Nanobody substitutions against FadR, a fatty acid regulator from Vibrio

Target, the GntR-family transcriptional regulator FadR: METSGLHILDTLMTLDADNATSIVEDLLAARTNISPIFMRYAFKANKDNAERTIEGIIESCESLLNAESWDAFIESSPYADKLKAHVKDDGDKDEAARQASLIAQTFNFYDYSLFQRLAFHSGNQIYGLIFNGLKKLYDRVGSYYFSNPEARTLALNFYKELLEVCRTGDRDRLPNAIRQYGMESGQIWNQMKTTLPSNFTEDDS
Starting nanobody, with both chains numbered sequentially as shown: QVQLVESGGALVQPGGSLRLSCAASGFTGSIIRARWYRQAPGKEREWVAGMLVTFGSISYEDSVKGRFTISRDDARNTVYLQMNSLKPEDTAVYYCNVLSQREYWGQGTQVTVSS

Folding the sequences together gives this model.
């Protein structure tokens, strides 16, 4: 274990539900602990790119959530093919469940993209590579977590706070904002982890 | 129209207690989060306490933990902040903040702790 890298997390996720929930909690804690560091650097050293990234993510999330359905959203998206490559469209689900699943997966893609791009905007490649190494785990967690509409509302409000901090330069707000979001998202996860879907620990390709 | 109306702010002696209320009305969607903030003269607004309404999950800023209690009356759609063992440094305007589809703020209520 102690000589293994991030790659082992995918294997541990497939062992059983207790390992999976423990790994998710470690992911959420790690993200909460490192994000104030790389976002401070991103907002200082790469402000224009960080601002455009956050703005674009907010706009995409709002367009997704305001659409009548995921199908309607994707029909109007200039990036439809890219988005379709990042989601699993399970035709065996009933239509309401299919739409809800695709919305959750697409929101997670935007959430992952926000953190991953801001990590690279920090100028320290290691933060970005950490998120690259965590992508499969992040997608498994987020595909379930963001099925909760309150989780999506909390995240979108957090992105708007990040944008305000970036625009105003008030970076001293970052540790508190991120800690508060980490507490709230963790509270939602603590409730949702009691009803994990049967496929949560399945090995996907 | 969405309305948040705070009440209960007063002048109180150190060691005293106050209960703040935030009555919420006019919402078309569910309230998912409630928070209290405060702002002392010449300082930035700071977070004090928060609650995720659906799950009842509660959190506090360290300096008020054990002294302040956030709660909710579901029937009245009202959020409370019970403030005990008040100190002069608790003197501030206290603001209610609610998240539903978007974030809303109350106008604030003044709390003054002075001997």
């Amino acid at each position: 274990m102690e000589t293994s890298g991030l790659h082992i997390l995918d294997t541990l996720m497939t062992l059983d539900a207790d390992n999976a929930t423990s790994i998710v909690e470690d992911l959420l804690a790690a993200r909460t602990n490192i994000s104030p560091i790389f976002m401070r650097y991103a907002f200082k050293a790469n402000k224009d790119n960080a601002e455009r990234t956050i703005e674009g993510i907010i706009e995409s999330c709002e367009s997704l959530l305001n659409a009548e359905s995921w199908d309607a959203f994707i029909e109007s998206s200039p990036y439809a093919d890219k988005l379709k490559a990042h989601v699993k469209d399970d035709g065996d689900k009933d239509e309401a469940a299919r739409q809800a699943s695709l919305i959750a997966q697409t929101f997670n893609f935007y959430d992952y993209s926000l953190f991953q791009r801001l990590a690279f905007h920090s100028g320290n490649q290691i933060y970005g590579l950490i998120f690259n190494g965590l992508k499969k785990l992040y997608d498994r967690v987020g595909s379930y977590y963001f099925s909760n509409p309150e989780a999506r509302t909390l995240a979108l409000n957090f992105y708007k706070e990040l944008l305000e901090v970036c625009r105003t330069g008030d970076r001293d707000r970052l540790p508190n904002a991120i800690r508060q979001y980490g507490m709230e998202s963790g509270q939602i996860w603590n409730q949702m982890k009691t009803t994990l879907p049967s496929n949560f620990t399945e090995d996907d390709s | 129209q969405v309305q948040l109306v705070e009440s209960g702010g007063a002048l109180v002696q150190p060691g005293g207690s106050l209960r703040l209320s935030c009555a919420a009305s006019g919402f078309t969607g569910s309230i998912i989060r409630a928070r209290w903030y405060r702002q002392a003269p010449g300082k930035e607004r700071e977070w004090v306490a928060g609650m995720l309404v659906t799950f009842g999950s509660i959190s506090y800023e360290d300096s008020v933990k054990g002294r302040f209690t956030i709660s909710r009356d579901d029937a009245r759609n009202t959020v409370y902040l019970q403030m005990n063992s008040l100190k002069p440094e608790d003197t501030a305007v206290y603001y209610c903040n609610v998240l539903s589809q978007r974030e809303y703020w109350g106008q604030g209520t003044q709390v003054t702790v002075s001997s």

The verdicts here, like the structures, come from computed predictions of the interface; no affinity was measured.

The first variant changed isoleucine 32 to valine in CDR1 and serine 57 to alanine in CDR2. It outperformed the starting design in silico and became the running best. Ile32 had packed against Glu150, Thr153 and Leu154 of the target, and Val32 kept all three contacts. Ala57 likewise stayed against the target's Gln187, where Ser57 had been. The neighboring Arg33 also gained contact with Leu154. Losing a polar hydroxyl at 57 may have suited a position that was only packing, but the two substitutions were not separated.

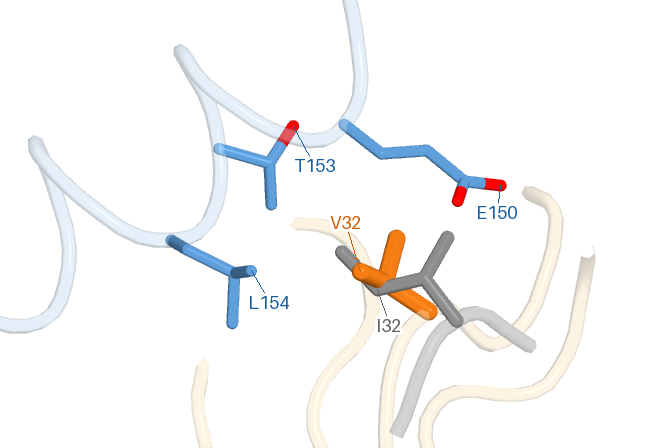
Close-up of isoleucine 32 to valine, with the old side chain gray, the new one orange and target residues Glu150, Thr153 and Leu154 blue. Dashes in these pictures mark polar contacts in a single prediction; some don't hold up in repeat predictions, and the text doesn't count them.

The next variant carried serine 59 to glycine in CDR2 and serine 100 to phenylalanine in CDR3. Its predicted affinity was far lower, so the running best stayed put. Ser59 had rested against the target's Met183, and Gly59, with no side chain, held no steady contact. Residue 100 grazed Thr153 both before and after, so the larger aromatic ring gained nothing visible there. The lost contact at 59 is a plausible part of the drop, though Phe100 could also have contributed.

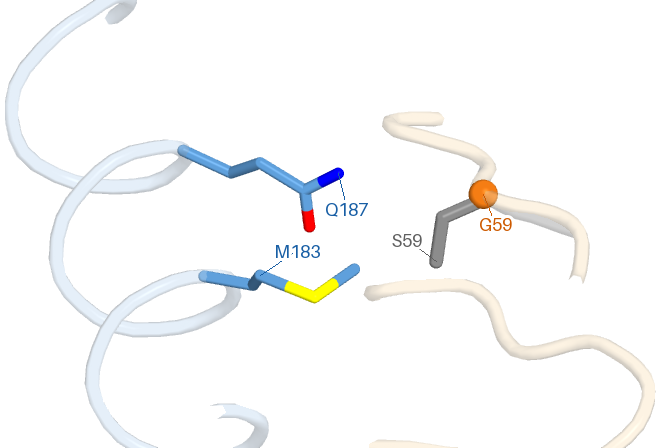
Close-up of serine 59 to glycine, with target residues Met183 and Gln187 drawn.

Then came phenylalanine 55 to isoleucine and isoleucine 58 to threonine, both in CDR2. This pair was predicted to boost binding, and it was carried forward. Phe55 had been packing on the target's Gln191 alone, whereas Ile55 reached Gln187, Ile188 and Gln191. At 58, the isoleucine had made only marginal contact with Gln187, while Thr58 formed a hydrogen bond to it through its backbone. A smaller aliphatic side chain probably fits this patch better than the aromatic ring, although the change at 58 may share the credit.

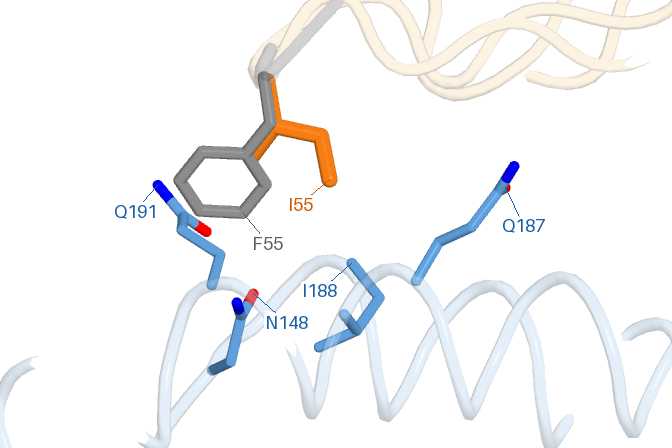
Close-up of phenylalanine 55 to isoleucine, with target residues Asn148, Gln187, Ile188 and Gln191 drawn.

Another variant combined threonine 54 to glycine in CDR2 with leucine 99 to lysine in CDR3. It underperformed the running best in silico by a wide margin and was dropped. Thr54 had hydrogen-bonded to the target's Glu150 and packed on it; Leu99 had packed on Thr153, Leu154 and Asn157. With both replaced, the model could not settle on how the two proteins fit together. Glycine removes the side chain that met Glu150, and lysine puts a charge where a greasy residue had been, so either could have hurt.

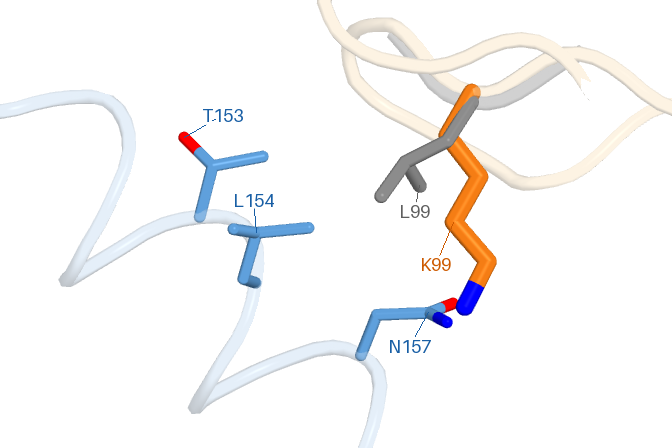
Close-up of leucine 99 to lysine, the variant laid onto the earlier design's pose, with target residues Thr153, Leu154 and Asn157 drawn.

Arginine 35 to histidine in CDR1 was tried together with threonine 54 to leucine in CDR2. Predicted affinity was much lower, and the running best was kept. Arg35 had paired its charge with the target's Glu184 and hydrogen-bonded to Gln180, while Thr54 had bonded to Glu150. No reliable arrangement emerged for the variant. Histidine is shorter and less dependably charged than arginine, and leucine cannot hydrogen-bond through its side chain, so a loss of polar contacts is the likely theme.

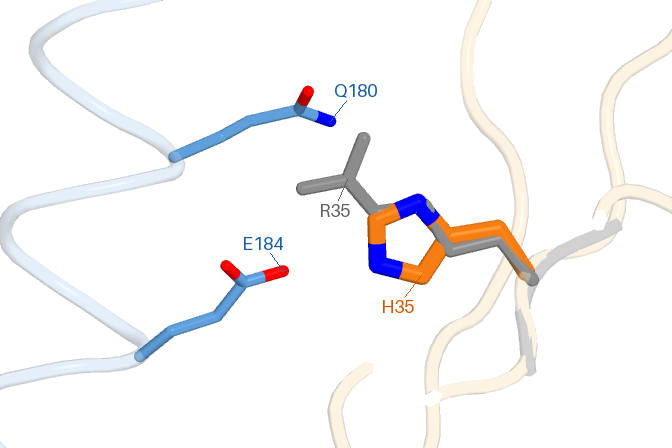
Close-up of arginine 35 to histidine, the variant laid onto the earlier design's pose, with target residues Gln180 and Glu184 drawn.

The following variant put histidine at serine 59 in CDR2 and aspartate at leucine 99 in CDR3. It was expected to reduce affinity severely and was not adopted. Before the change, Ser59 sat against the target's Met183 and Leu99 against Thr153, Leu154 and Asn157. Afterwards the predicted placement was too uncertain to read contacts from. Leu99 had now been replaced by a positive and by a negative charge, with a collapse each time, which suggests that the site dislikes charge of either sign. Each test had a partner substitution, however.

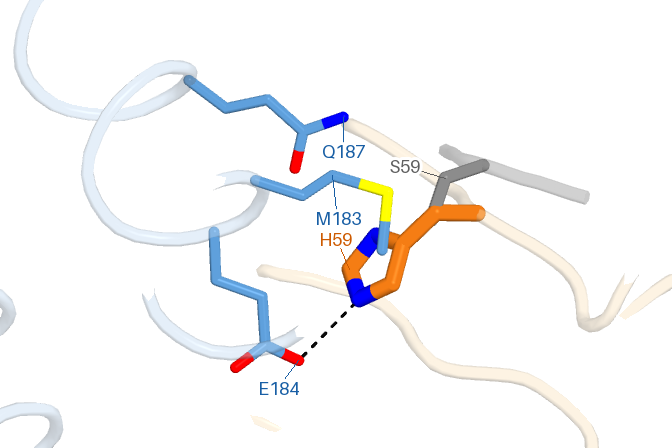
Close-up of serine 59 to histidine, with target residues Met183, Glu184 and Gln187 drawn.

Two neighbors in CDR1 changed next: valine 32 to alanine and arginine 33 to lysine. The pair was predicted to diminish binding strongly, leaving the running best in place. Val32 had packed on the target's Glu150, Thr153 and Leu154, and Arg33 had formed a salt bridge with Glu184 while touching Leu154. The variant's docking was left unresolved. Lysine keeps the positive charge, so charge alone did not rescue the pair; the smaller alanine may have given up too much packing.

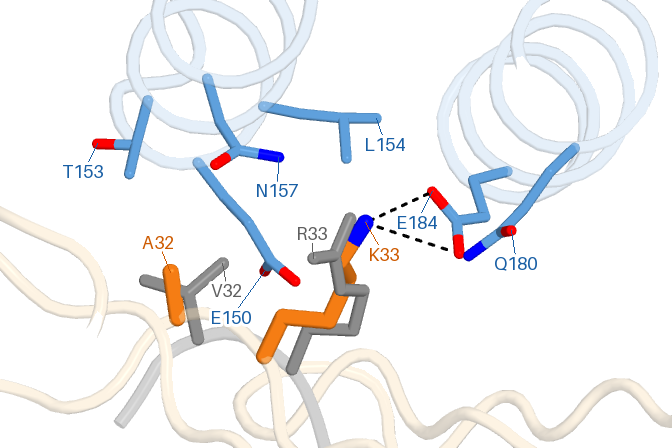
Close-up of valine 32 to alanine and arginine 33 to lysine, with target residues Glu150, Thr153, Leu154, Asn157, Gln180 and Glu184 drawn.

Arginine 33 to leucine in CDR1 was paired with isoleucine 55 to arginine in CDR2. In silico this variant fell far short of the running best, which was retained. The binder settled differently on the target: Leu33 packed on Glu150 and Ile188, while Arg55 touched Leu154 and made salt bridges with Glu161 and Glu184. New charge pairs therefore did not compensate for the altered placement. One reading is that an arginine at 55 is poorly suited to the patch where Ile55 had packed.

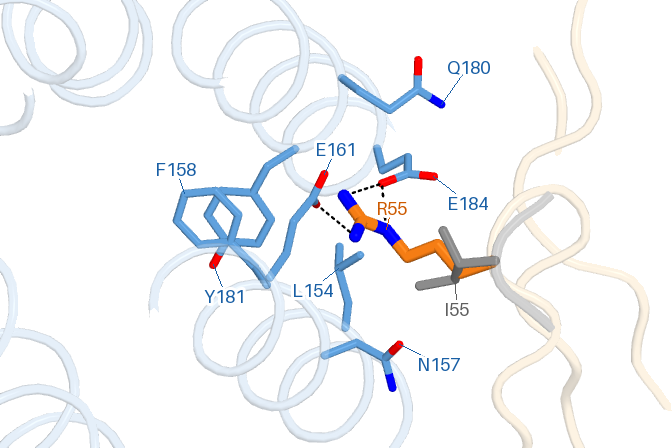
Close-up of isoleucine 55 to arginine, the old binder laid onto the new pose, with target residues Leu154, Asn157, Phe158, Glu161, Gln180, Tyr181 and Glu184 drawn.

A further variant changed arginine 33 to histidine in CDR1 and leucine 52 to glycine in CDR2. Its predicted affinity was far lower, and it went no further. Leu52 had packed on four target residues, Leu154, Glu184, Gln187 and Ile188, and Arg33 had bridged to Glu184. The model gave no trustworthy interface for the variant. Glycine offers no side chain to cover that broad surface, a probable cost, with the histidine as a second suspect.

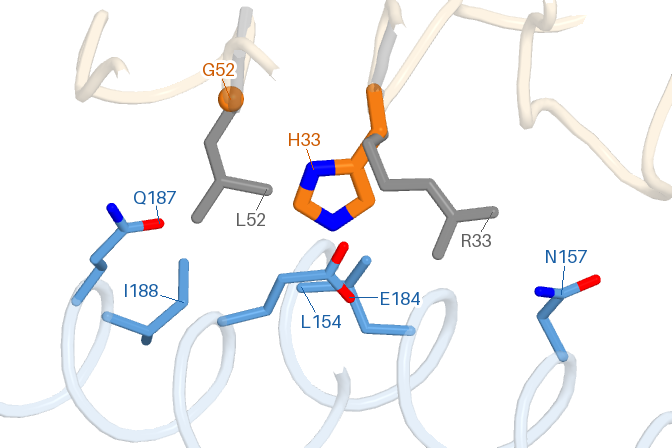
Close-up of arginine 33 to histidine and leucine 52 to glycine, the variant laid onto the earlier design's pose, with target residues Leu154, Asn157, Glu184, Gln187 and Ile188 drawn.

Serine 59 to alanine in CDR2 and serine 100 to glutamate in CDR3 were then made together. Predicted affinity was essentially unchanged, so the running best held. Ala59 stayed against the target's Met183 just as Ser59 had, and residue 100 still only brushed Thr153. Elsewhere in CDR3, Glu103 picked up a hydrogen bond to Asn157, without a clear overall gain. A small side chain at 59, polar or not, seems enough to meet the methionine.

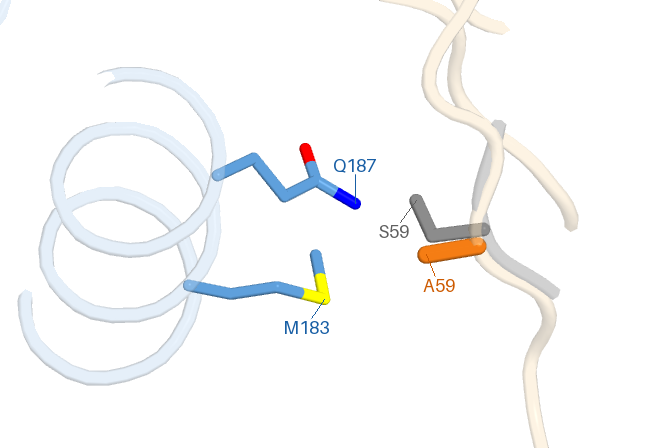
Close-up of serine 59 to alanine, with target residues Met183 and Gln187 drawn.

Arginine 35 to asparagine in CDR1 accompanied isoleucine 55 to methionine in CDR2. The variant greatly underperformed in silico and was set aside. Arg35 had held the target's Glu184 and Gln180, and Ile55 had covered Gln187, Ile188 and Gln191; no dependable contacts could be assigned afterwards. Asparagine is uncharged and cannot replace the salt bridge. Methionine is still hydrophobic, so its share of the loss is harder to judge.

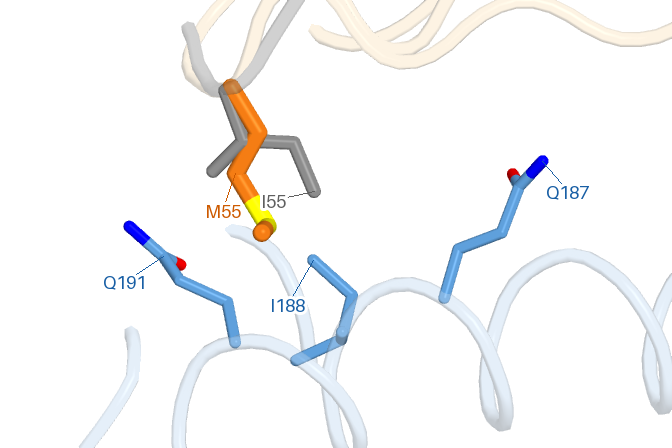
Close-up of isoleucine 55 to methionine, the variant laid onto the earlier design's pose, with target residues Gln187, Ile188 and Gln191 drawn.

Arginine 35 changed again, this time to glycine, alongside leucine 52 to tyrosine in CDR2. This was predicted to diminish binding drastically, and the running best remained. The salt bridge from Arg35 to the target's Glu184 had no possible substitute in glycine. Tyr52 was larger and more polar than the leucine that had packed on Leu154, Glu184, Gln187 and Ile188. The predicted complex lost its definition, and either substitution could be responsible.

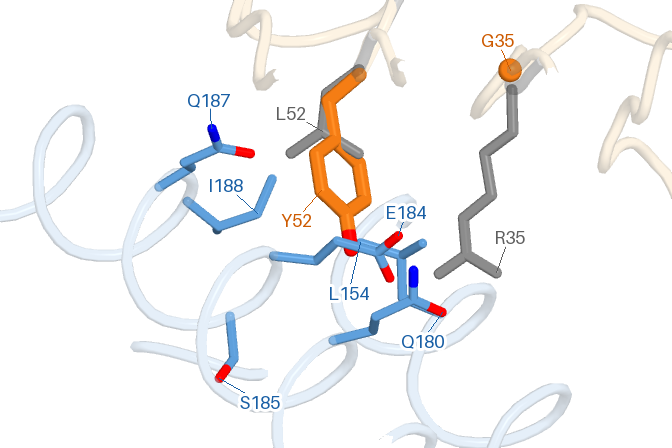
Close-up of arginine 35 to glycine and leucine 52 to tyrosine, the variant laid onto the earlier design's pose, with target residues Leu154, Gln180, Glu184, Ser185, Gln187 and Ile188 drawn.

Next, arginine 33 became glycine in CDR1 and serine 100 became histidine in CDR3. Predicted affinity dropped steeply, and the variant was discarded. Arg33 had contributed a salt bridge to the target's Glu184 and contact with Leu154, whereas Ser100 had hardly met Thr153. No firm binding arrangement was predicted. Because glycine has no side chain to reach Glu184, the change at 33 looks the likelier cause, though this variant alone cannot prove it.

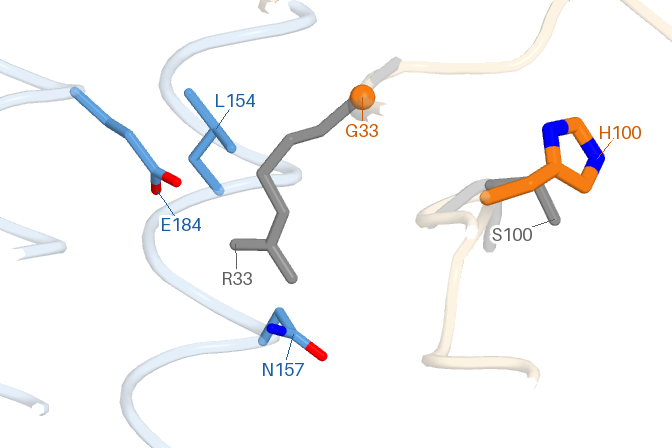
Close-up of arginine 33 to glycine and serine 100 to histidine, the variant laid onto the earlier design's pose, with target residues Leu154, Asn157 and Glu184 drawn.

Histidine at serine 100 returned in a variant that also took isoleucine 55 back to phenylalanine. It was expected to reduce affinity, though less drastically than many of the others, and was not carried forward. Phe55 packed on the target's Ile188 and Gln191 but no longer on Gln187, and the backbone hydrogen bond from Thr58 to Gln187 disappeared. His100 touched Thr153 as slightly as Ser100 had. This again fits a preference for the smaller aliphatic residue at 55.

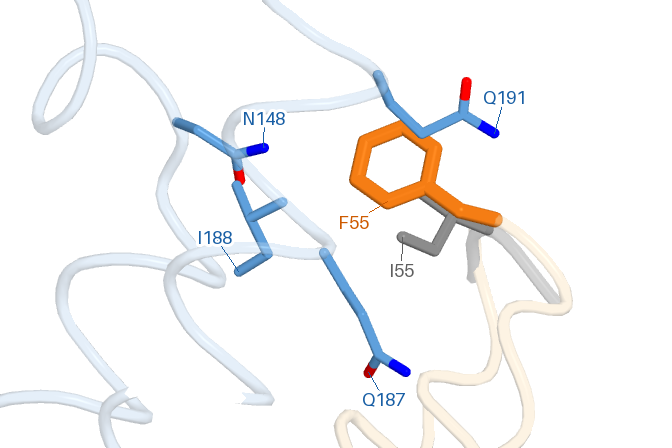
Close-up of isoleucine 55 to phenylalanine, with target residues Asn148, Gln187, Ile188 and Gln191 drawn.

Arginine 33 to serine in CDR1 and threonine 54 to lysine in CDR2 came as a pair. This variant outperformed the running best in silico and replaced it. Ser33 exchanged the salt bridge with the target's Glu184 for a hydrogen bond, and Lys54 packed on Glu150, where Thr54 had also hydrogen-bonded. Arg35 gained a hydrogen bond to Asn157, and Tyr37 gained one to Gln180. Lysine's positive charge probably suits the acidic Glu150, but the contribution of each substitution remains unknown.

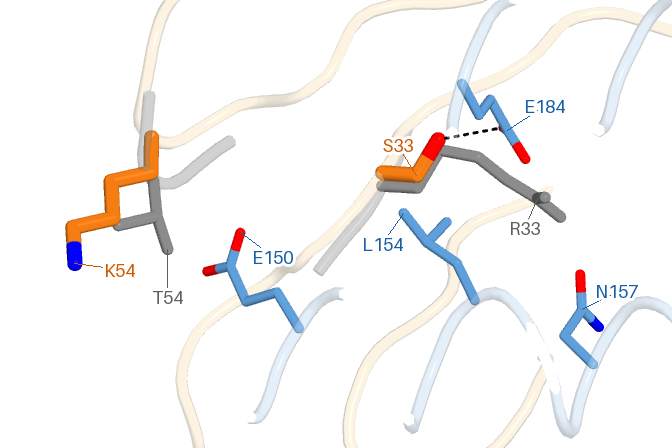
Close-up of arginine 33 to serine and threonine 54 to lysine, with target residues Glu150, Leu154, Asn157 and Glu184 drawn.

Alanine 57 to serine and threonine 58 to tyrosine, both in CDR2, were tested on that design. Predicted affinity was about level, so the running best was not replaced. Ser57 added a hydrogen bond to the target's Gln187 while still packing on it, and Tyr58 bonded to the same residue through its backbone. The contacts do not explain why these additions brought no gain.

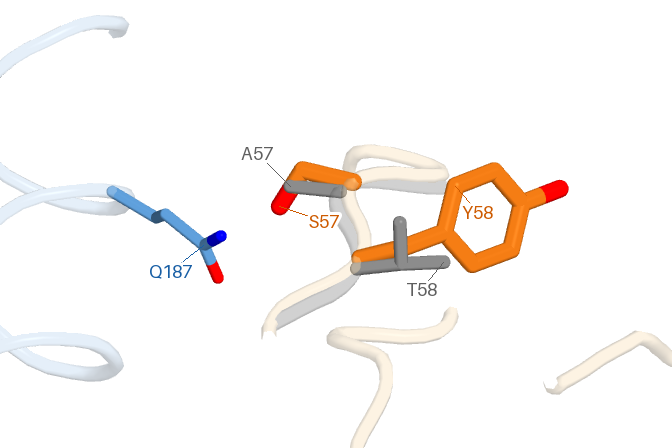
Close-up of alanine 57 to serine and threonine 58 to tyrosine, with target residue Gln187 drawn.

The overall best was therefore the variant with Ser33 and Lys54, which also carried Val32, Ile55, Ala57 and Thr58. Its predicted affinity was far higher than the starting design's, and its modelled interface was confident.

Final nanobody: QVQLVESGGALVQPGGSLRLSCAASGFTGSIVSARWYRQAPGKEREWVAGMLVKIGATSYEDSVKGRFTISRDDARNTVYLQMNSLKPEDTAVYYCNVLSQREYWGQGTQVTVSS

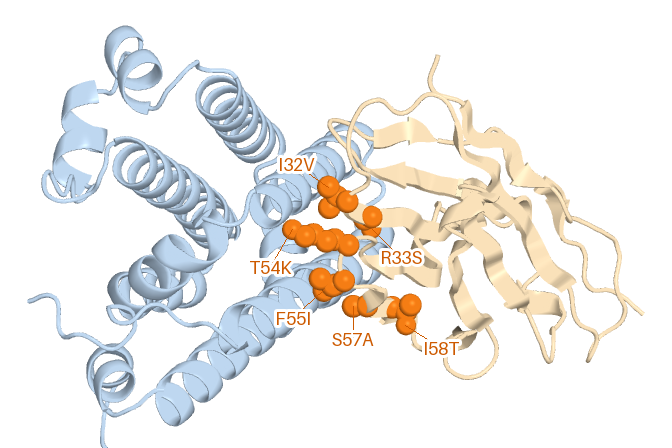
The whole final complex, with the target pale blue, the binder pale orange and the side chains that differ from the start shown as orange spheres.

For this target, the predictions favor a hydrophobic core with polar contacts around it. In the binder, Val32, Leu52 and Leu99 cover the target's Leu154 and its neighbors, while Ile55 packs on Gln191. Leucine is the safest choice at 52 and 99: glycine and tyrosine at 52, and lysine and aspartate at 99, all appeared in variants that fared far worse. At 55, isoleucine is favored over phenylalanine, methionine or arginine.

Arg35 is worth keeping for its salt bridge with the target's Glu184, since histidine, asparagine and glycine each coincided with a collapse. Position 33 is subtler: lysine, leucine, histidine and glycine came with large losses, yet serine succeeded beside Lys54. At 54, lysine near Glu150 is favored over glycine or leucine. Position 59 wants something small, serine or alanine, against Met183, while 57 and 58 look tolerant. Position 100 offers little contact to build on. Nearly all of this comes from paired substitutions, so single changes would be needed to confirm any one preference.